Q: The target is a peptidase C39-like domain-containing protein from Spirochaetia: MSPVFQNNFEAGKGNALQACIASILNRALDEVPDFIQAPDYLQYLNRWLAEQGMAFLKIDLVNGELVHPTAAGLLLLLAGPSPRGSHRHIVVGRTANNGFECVHDPYPNGGGLAGEPLWAGFLLPLDPGLPE

The starting nanobody, numbered sequentially along its chain, is: QVQLQESGGGLVQAGGSLRLSCAASGSTFRPYLSGWYRQAPGKQRELLASIELDGSTSYADSVKDRFTISRDNAKNTVYLQINSLKPEDTAVYYCNSVYIDKSGKRDKYWGQGTQVTVSS

Backbone model:
Amino acid sequence: MSPVFQNNFEAGKGNALQACIASILNRALDEVPDFIQAPDYLQYLNRWLAEQGMAFLKIDLVNGELVHPTAAGLLLLLAGPSPRGSHRHIVVGRTANNGFECVHDPYPNGGGLAGEPLWAGFLLPLDPGLPE
Amino acid sequence: QVQLQESGGGLVQAGGSLRLSCAASGSTFRPYLSGWYRQAPGKQRELLASIELDGSTSYADSVKDRFTISRDNAKNTVYLQINSLKPEDTAVYYCNSVYIDKSGKRDKYWGQGTQVTVSS
Repeated sequence: MSPVFQNNFEAGKGNALQACIASILNRALDEVPDFIQAPDYLQYLNRWLAEQGMAFLKIDLVNGELVHPTAAGLLLLLAGPSPRGSHRHIVVGRTANNGFECVHDPYPNGGGLAGEPLWAGFLLPLDPGLPE
Repeated sequence: QVQLQESGGGLVQAGGSLRLSCAASGSTFRPYLSGWYRQAPGKQRELLASIELDGSTSYADSVKDRFTISRDNAKNTVYLQINSLKPEDTAVYYCNSVYIDKSGKRDKYWGQGTQVTVSS
């Protein structure tokens, strides 16, 4: 994971998702599509990831937690309330023993989400038996 | 590719005021941090005031009650109102803005400076 910052801060149109994906994949911002410009960003994100042998798994959280515990140390996306308005924000997180930790906020000098995360997103290999 | 242009400096008598402007060109995105600095001959450049994307401001103790930073996002311009000027405020005043570039990295720009001279 290499920190990449968003460069569009307009509420509802900011590119936090693009920056988080770029950060997890060690890519420059402009090497990753701005998925939210598409009508169905999940469809676009999954098509783009499939070209790289991956998929995006989005999971709604219950009271800010996974229904089933998982191993600590997994990088993921966390989406939740923005501290800057009524819109949602996305950060890079990591699974921990007591829920999640924020490891990178793509908003420069940002302090993460304004409350409990609402969903978690994982980047998963389509075929984990294949070599990288 | 961002260019910053300061203006509004000049010669002013002690006790006077000036409004400095820093106009940005060459970017469609706003900076996440802008600031005003000054440098007197033989001295290090000092930070006077800063303004963040959310409007939060910060000031050096030496100028806190006399200087006010503000901005007009529609004009891509950052201002410094400098009041109750003293001869020790004589310096070149610089603006600085920090952007996130196309690769998602911090990119810092400086203006050329504007001279403020305060006479006794």

A: Every structure and outcome here is computed rather than measured, with effects judged by comparing predicted interfaces.

Q: What does Ser103Leu do in the binder's CDR3?

A: It greatly underperforms the starting template in silico. Ser103 makes a backbone-to-backbone hydrogen bond with target Leu29, whereas the mutant has no reliable predicted pose. Leucine keeps the same backbone groups, so its bulk or greasiness may be the problem.

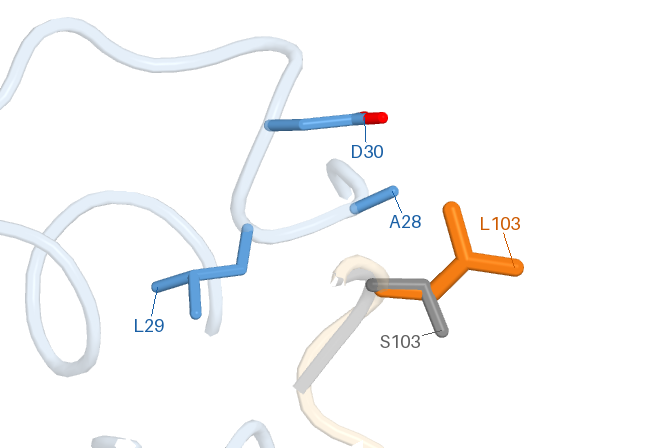
Ser103Leu near target Ala28, Leu29 and Asp30, with the old side chain gray, the new one orange and the target's residues blue. Each close-up shows one of several predicted models, with close polar atoms joined by dashes; some don't hold up in repeat predictions, and the text doesn't count them.

Q: What about Asp101Trp/Lys105Phe, also in CDR3?

A: This candidate is far inferior by the score. In the template, the Asp101 backbone hydrogen-bonds to target Asn7, and Lys105 to the backbone of target Pro3. With aromatics replacing both charges, the binder cannot be placed confidently. Either mutation could be responsible.

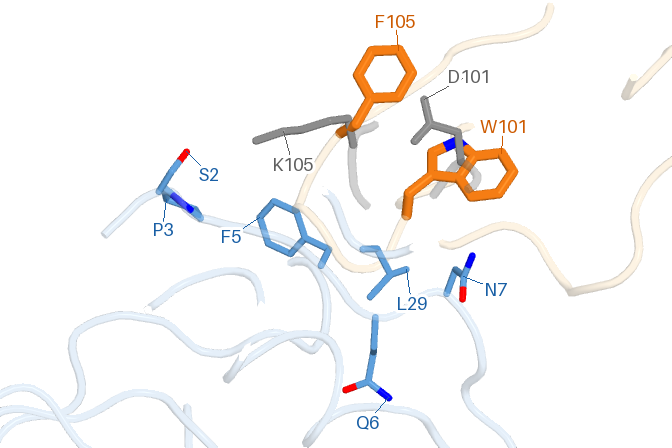
Asp101Trp/Lys105Phe overlaid on the template's pose, near target Pro3, Phe5 and Asn7.

Q: And Ile100Phe in the same loop?

A: In silico, it underperforms badly. Ile100 nestles against target Phe5, Gln6, Asn7 and Pro108, while the phenylalanine version finds no dependable pose. Both are hydrophobic, which suggests that size and shape matter here.

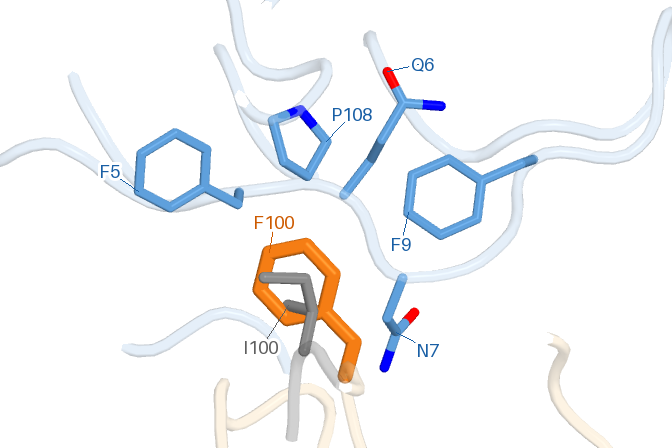
Ile100Phe on the template's pose, among target Phe5, Gln6, Asn7 and Pro108.

Q: How does Phe29Tyr/Leu53Glu fare, in CDR1 and CDR2?

A: It is level with the template by the score and is not kept. Tyr29 lies against target Asn7 and Asn8, as Phe29 does. Glu53 retains leucine's contact with target Phe9 and trades packing on target Tyr107 for a hydrogen bond, without net benefit for the pair.

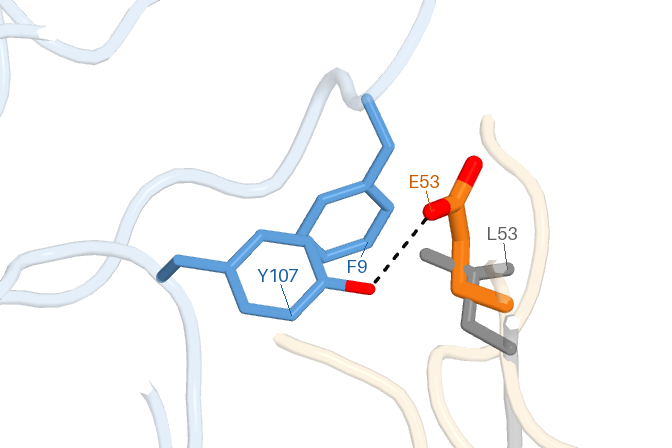
Leu53Glu beside target Phe9 and Tyr107.

Q: What happens with Phe29Thr?

A: Performance in silico is essentially unchanged, so the template stays. The ring's packing on target Asn7 and Asn8 gives way to a glancing touch on Asn7. That packing apparently contributes little.

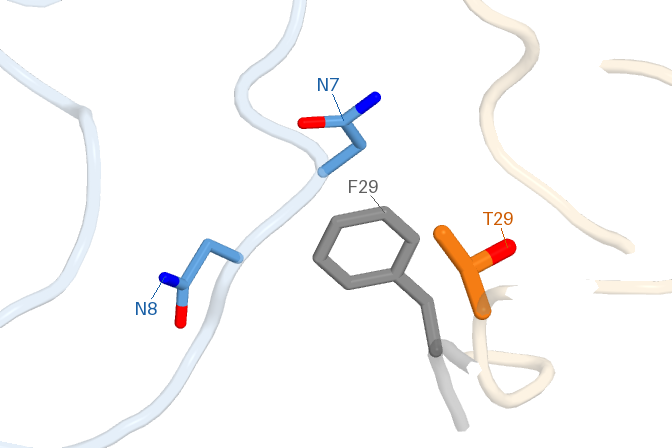
Phe29Thr beside target Asn7 and Asn8.

Q: What does Gly104Tyr/Arg106Leu do in CDR3?

A: The pair is markedly inferior by the score. Gly104 shares a backbone hydrogen bond with target Phe5, while Arg106 rests on Phe5 and hydrogen-bonds to target Asn109. The candidate has no trustworthy pose. Crowding at 104 and loss of arginine's polar tip are both plausible causes.

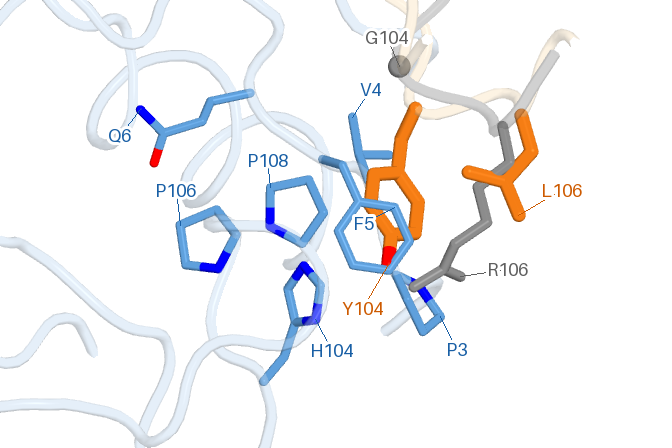
Gly104Tyr/Arg106Leu on the template's pose, near target Val4, Phe5 and Pro108.

Q: And Gly104Trp/Lys105Ile?

A: It underperforms by a wide margin in silico. These binder positions normally hydrogen-bond to the backbone of target Phe5 and Pro3, respectively, but the mutant's placement is uncertain. Tryptophan adds bulk and isoleucine lacks lysine's amino group; their effects cannot be separated.

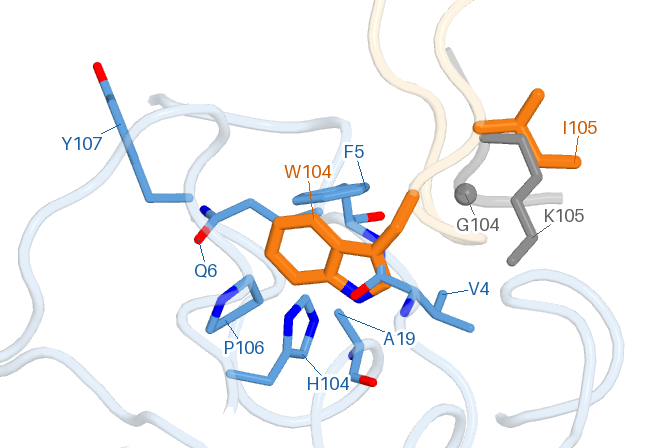
Gly104Trp/Lys105Ile on the template's pose, near target Val4, Phe5 and Gln6.

Q: How does Ser103Tyr compare?

A: By the score, it is much inferior. As with leucine, no convincing pose remains to support the backbone bond to target Leu29. Both replacements are larger than serine, so the position probably needs a small residue.

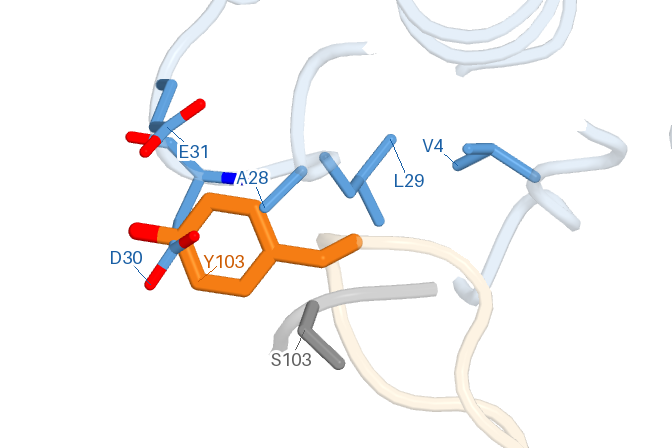
Ser103Tyr on the template's pose, near target Ala28, Leu29 and Asp30.

Q: What about Leu53Val/Lys108Glu, in CDR2 and CDR3?

A: This candidate outperforms the template in silico and takes its place. The shorter Val53 still touches target Phe9 but no longer packs on target Tyr107. Binder position 108 reverses its charge, with no persistent target contact before or after. The contacts do not explain the gain, and neither mutation can be credited alone.

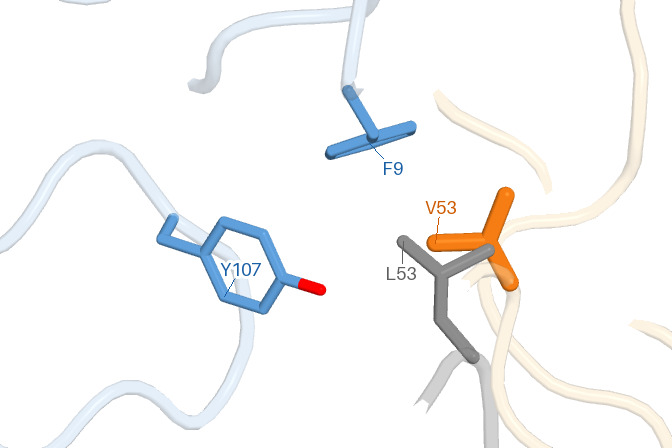
Leu53Val beside target Phe9 and Tyr107.

Q: What does Lys105Gly do to that template?

A: It heavily underperforms in silico. Lysine hydrogen-bonds to the backbone of target Pro3, and with glycine the binder has no assured placement. Losing that bond or loosening CDR3 could account for it.

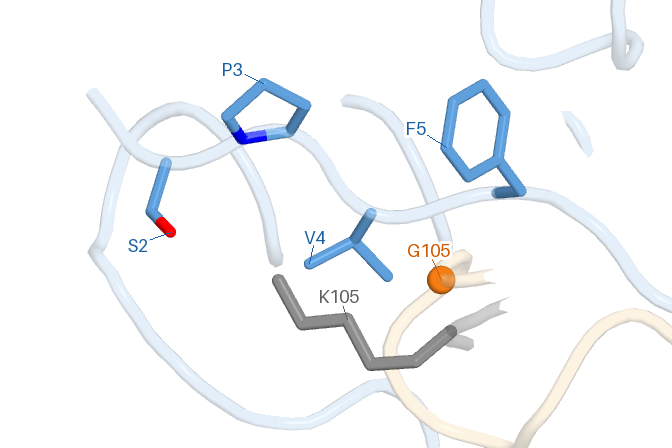
Lys105Gly on the template's pose, near target Ser2, Pro3 and Val4.

Q: And Ile100Lys/Gly104Pro?

A: The result is far inferior by the score. Ile100's packing around target Phe5 and Pro108 and Gly104's backbone bond to Phe5 give way to an unreliable pose. Lysine brings charge into a close-packed spot, and proline restricts the backbone and cannot donate a hydrogen bond. Either might disrupt the fit.

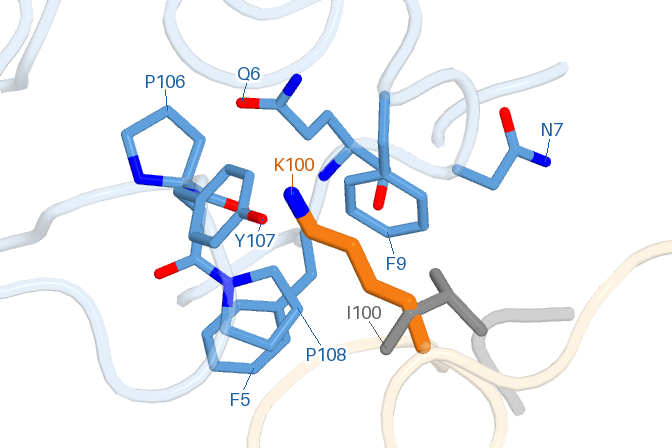
Ile100Lys/Gly104Pro on the template's pose, near target Phe5, Asn7 and Pro108.

Q: How does Tyr32Asn fare in CDR1?

A: It strongly outperforms in silico and becomes the template. Tyr32 lies against target Phe9, Tyr107, Pro108 and Asn109 and hydrogen-bonds to the Pro108 backbone; Asn32 touches only Phe9.

The pose shifts, however. Binder Leu33 now packs on target Tyr107 and Pro108, and binder Tyr37 hydrogen-bonds to target Asn109. Meanwhile, binder Val53 leaves target Phe9 and Ile100 leaves target Gln6. Removing the ring seems to let neighboring residues settle against the target, so a residue with many contacts can still be in the way.

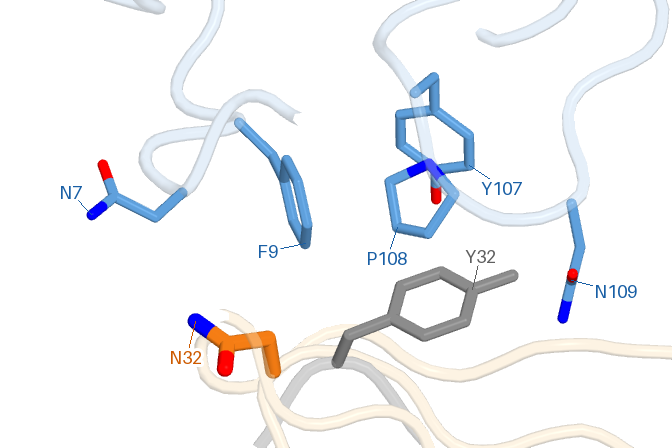
Tyr32Asn near target Phe9, Tyr107, Pro108 and Asn109.

Q: What happens with Lys102Ser in CDR3?

A: It ties with the template by the score and is not adopted. Lys102 now only grazes target Asn7, Leu29 and Asp30, whereas serine hydrogen-bonds to Asp30, including backbone to backbone. Binder Leu33 moves from target Pro108 to Asn109, and binder Arg106 gains packing and a hydrogen bond at Pro108. But binder Tyr37 and Asn96 lose their bonds to Asn109, so the changes may cancel.

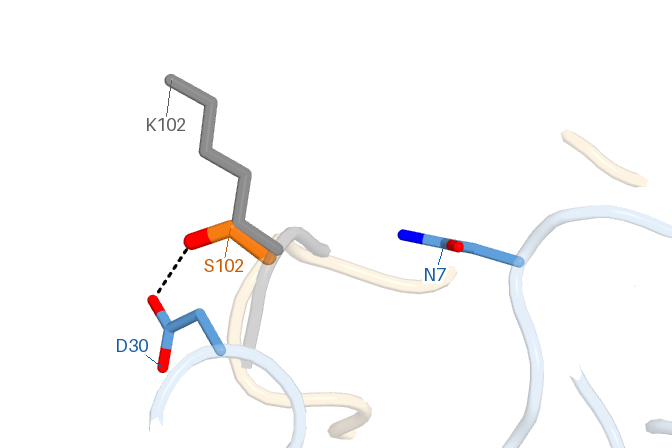
Lys102Ser beside target Asn7 and Asp30.

Q: What about Ile100Gln/Asp101Leu?

A: In silico, it underperforms severely. Ile100 packs on target Phe5, Asn7 and Pro108, and the Asp101 backbone bonds to Asn7, but the mutant has no credible pose. Exchanging hydrophobic and polar character at these neighbors may upset the packing, the loop's shape or both.

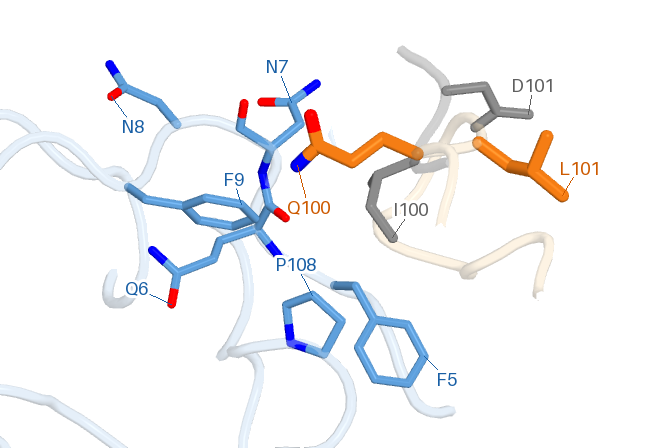
Ile100Gln/Asp101Leu on the template's pose, near target Phe5, Asn7 and Pro108.

Q: And Gly104Leu?

A: It is greatly inferior by the score. Glycine's backbone bond to target Phe5 is again replaced by an uncertain pose, here from a single mutation. Together with the tyrosine, tryptophan and proline candidates, this suggests a need for glycine's tiny size or backbone freedom.

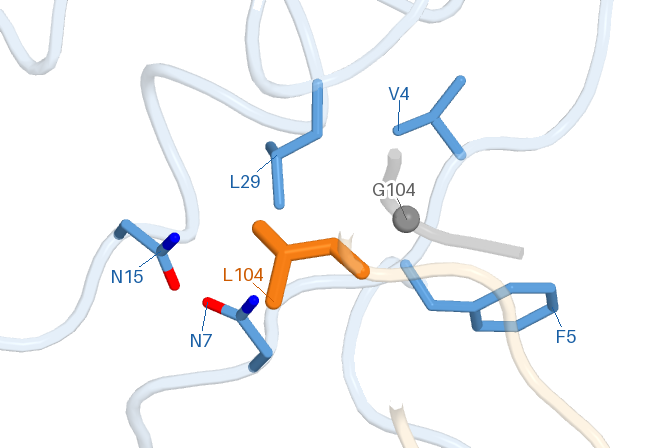
Gly104Leu on the template's pose, near target Val4, Phe5 and Asn7.

Q: How does Leu33Tyr/Arg106Leu compare, in CDR1 and CDR3?

A: This candidate substantially underperforms in silico. The template sets Leu33 against target Tyr107 and Pro108, while Arg106 packs on target Phe5 and bonds to Asn109. No firm pose emerges for the mutant. Tyrosine may crowd the contact and leucine cannot make arginine's side-chain hydrogen bonds, but neither mutation appears alone.

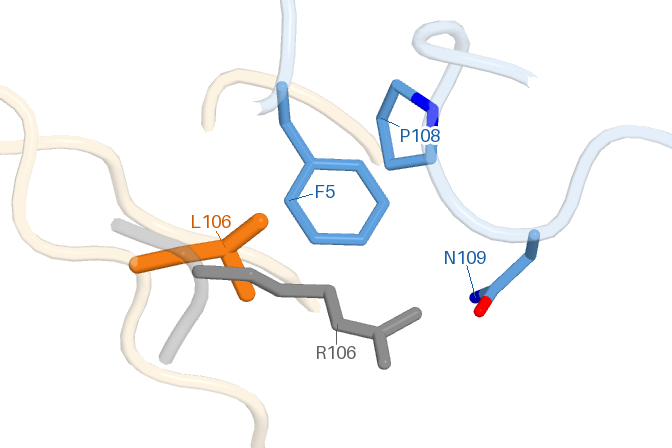
Arg106Leu on the template's pose, near target Phe5, Pro108 and Asn109.

Q: What does Ser58Asn/Val98Ile do, in CDR2 and CDR3?

A: It is superior by the score and becomes the template. Ser58 has no lasting target contact, whereas Asn58 reaches target Arg84. Ile98 packs on target Pro108 as valine does, perhaps more fully with its extra carbon. Either could supply the gain.

Elsewhere, binder Leu33 adds contact with target Asn109, and Arg106 bonds to the target's Pro108 backbone. Binder Tyr37 and Asn96 lose their hydrogen bonds to Asn109, and Asp101 loses its bond to target Asn7.

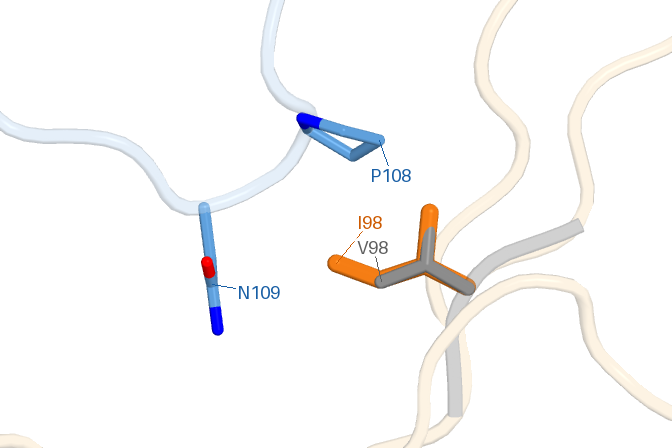
Val98Ile beside target Pro108 and Asn109.

Q: Which design is best overall?

A: That candidate, carrying Tyr32Asn/Leu53Val/Ser58Asn/Val98Ile/Lys108Glu, is far superior to the start by the score and has a confidently predicted interface. Its sequence is: QVQLQESGGGLVQAGGSLRLSCAASGSTFRPNLSGWYRQAPGKQRELLASIEVDGSTNYADSVKDRFTISRDNAKNTVYLQINSLKPEDTAVYYCNSIYIDKSGKRDEYWGQGTQVTVSS

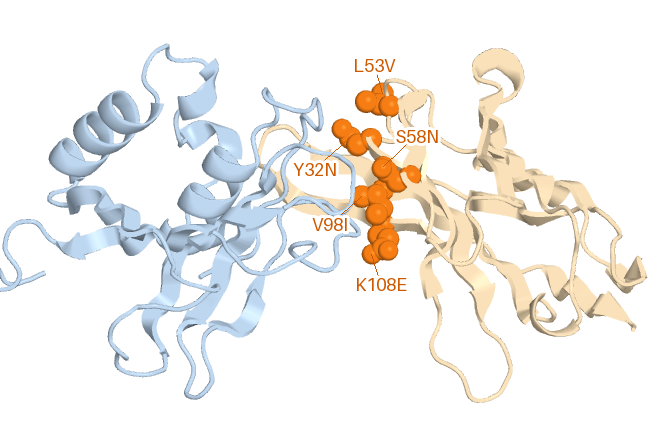
The final complex, with the target pale blue, the binder pale orange and side chains that differ from the start as orange spheres.

Q: What does this target want from a binder?

A: The predictions favor aliphatic packing around target Pro108, supplied by binder Leu33, Ile98 and Ile100. Leu33 also covers target Tyr107 and Asn109, and Ile100 meets target Phe5 and Asn7. At binder position 32, compact asparagine is preferred to tyrosine beside target Phe9. Binder Glu52 packs on Phe9 and Tyr107 and hydrogen-bonds to the latter, while Asn58 reaches target Arg84, though neither's contribution is isolated.

They also favor small CDR3 residues that allow backbone pairing: Ser103 with target Leu29 and Gly104 with target Phe5. Binder Arg106 offers a long side chain that lies on Phe5 and a hydrogen bond to the Pro108 backbone. Binder positions 29 and 102 appear more forgiving.

The clearest changes to avoid are bulk at 103 or 104, phenylalanine at 100 and glycine in place of Lys105. Polar residues at 100 and hydrophobic replacements of Asp101 or Arg106 also look risky, although that evidence comes only from paired mutations.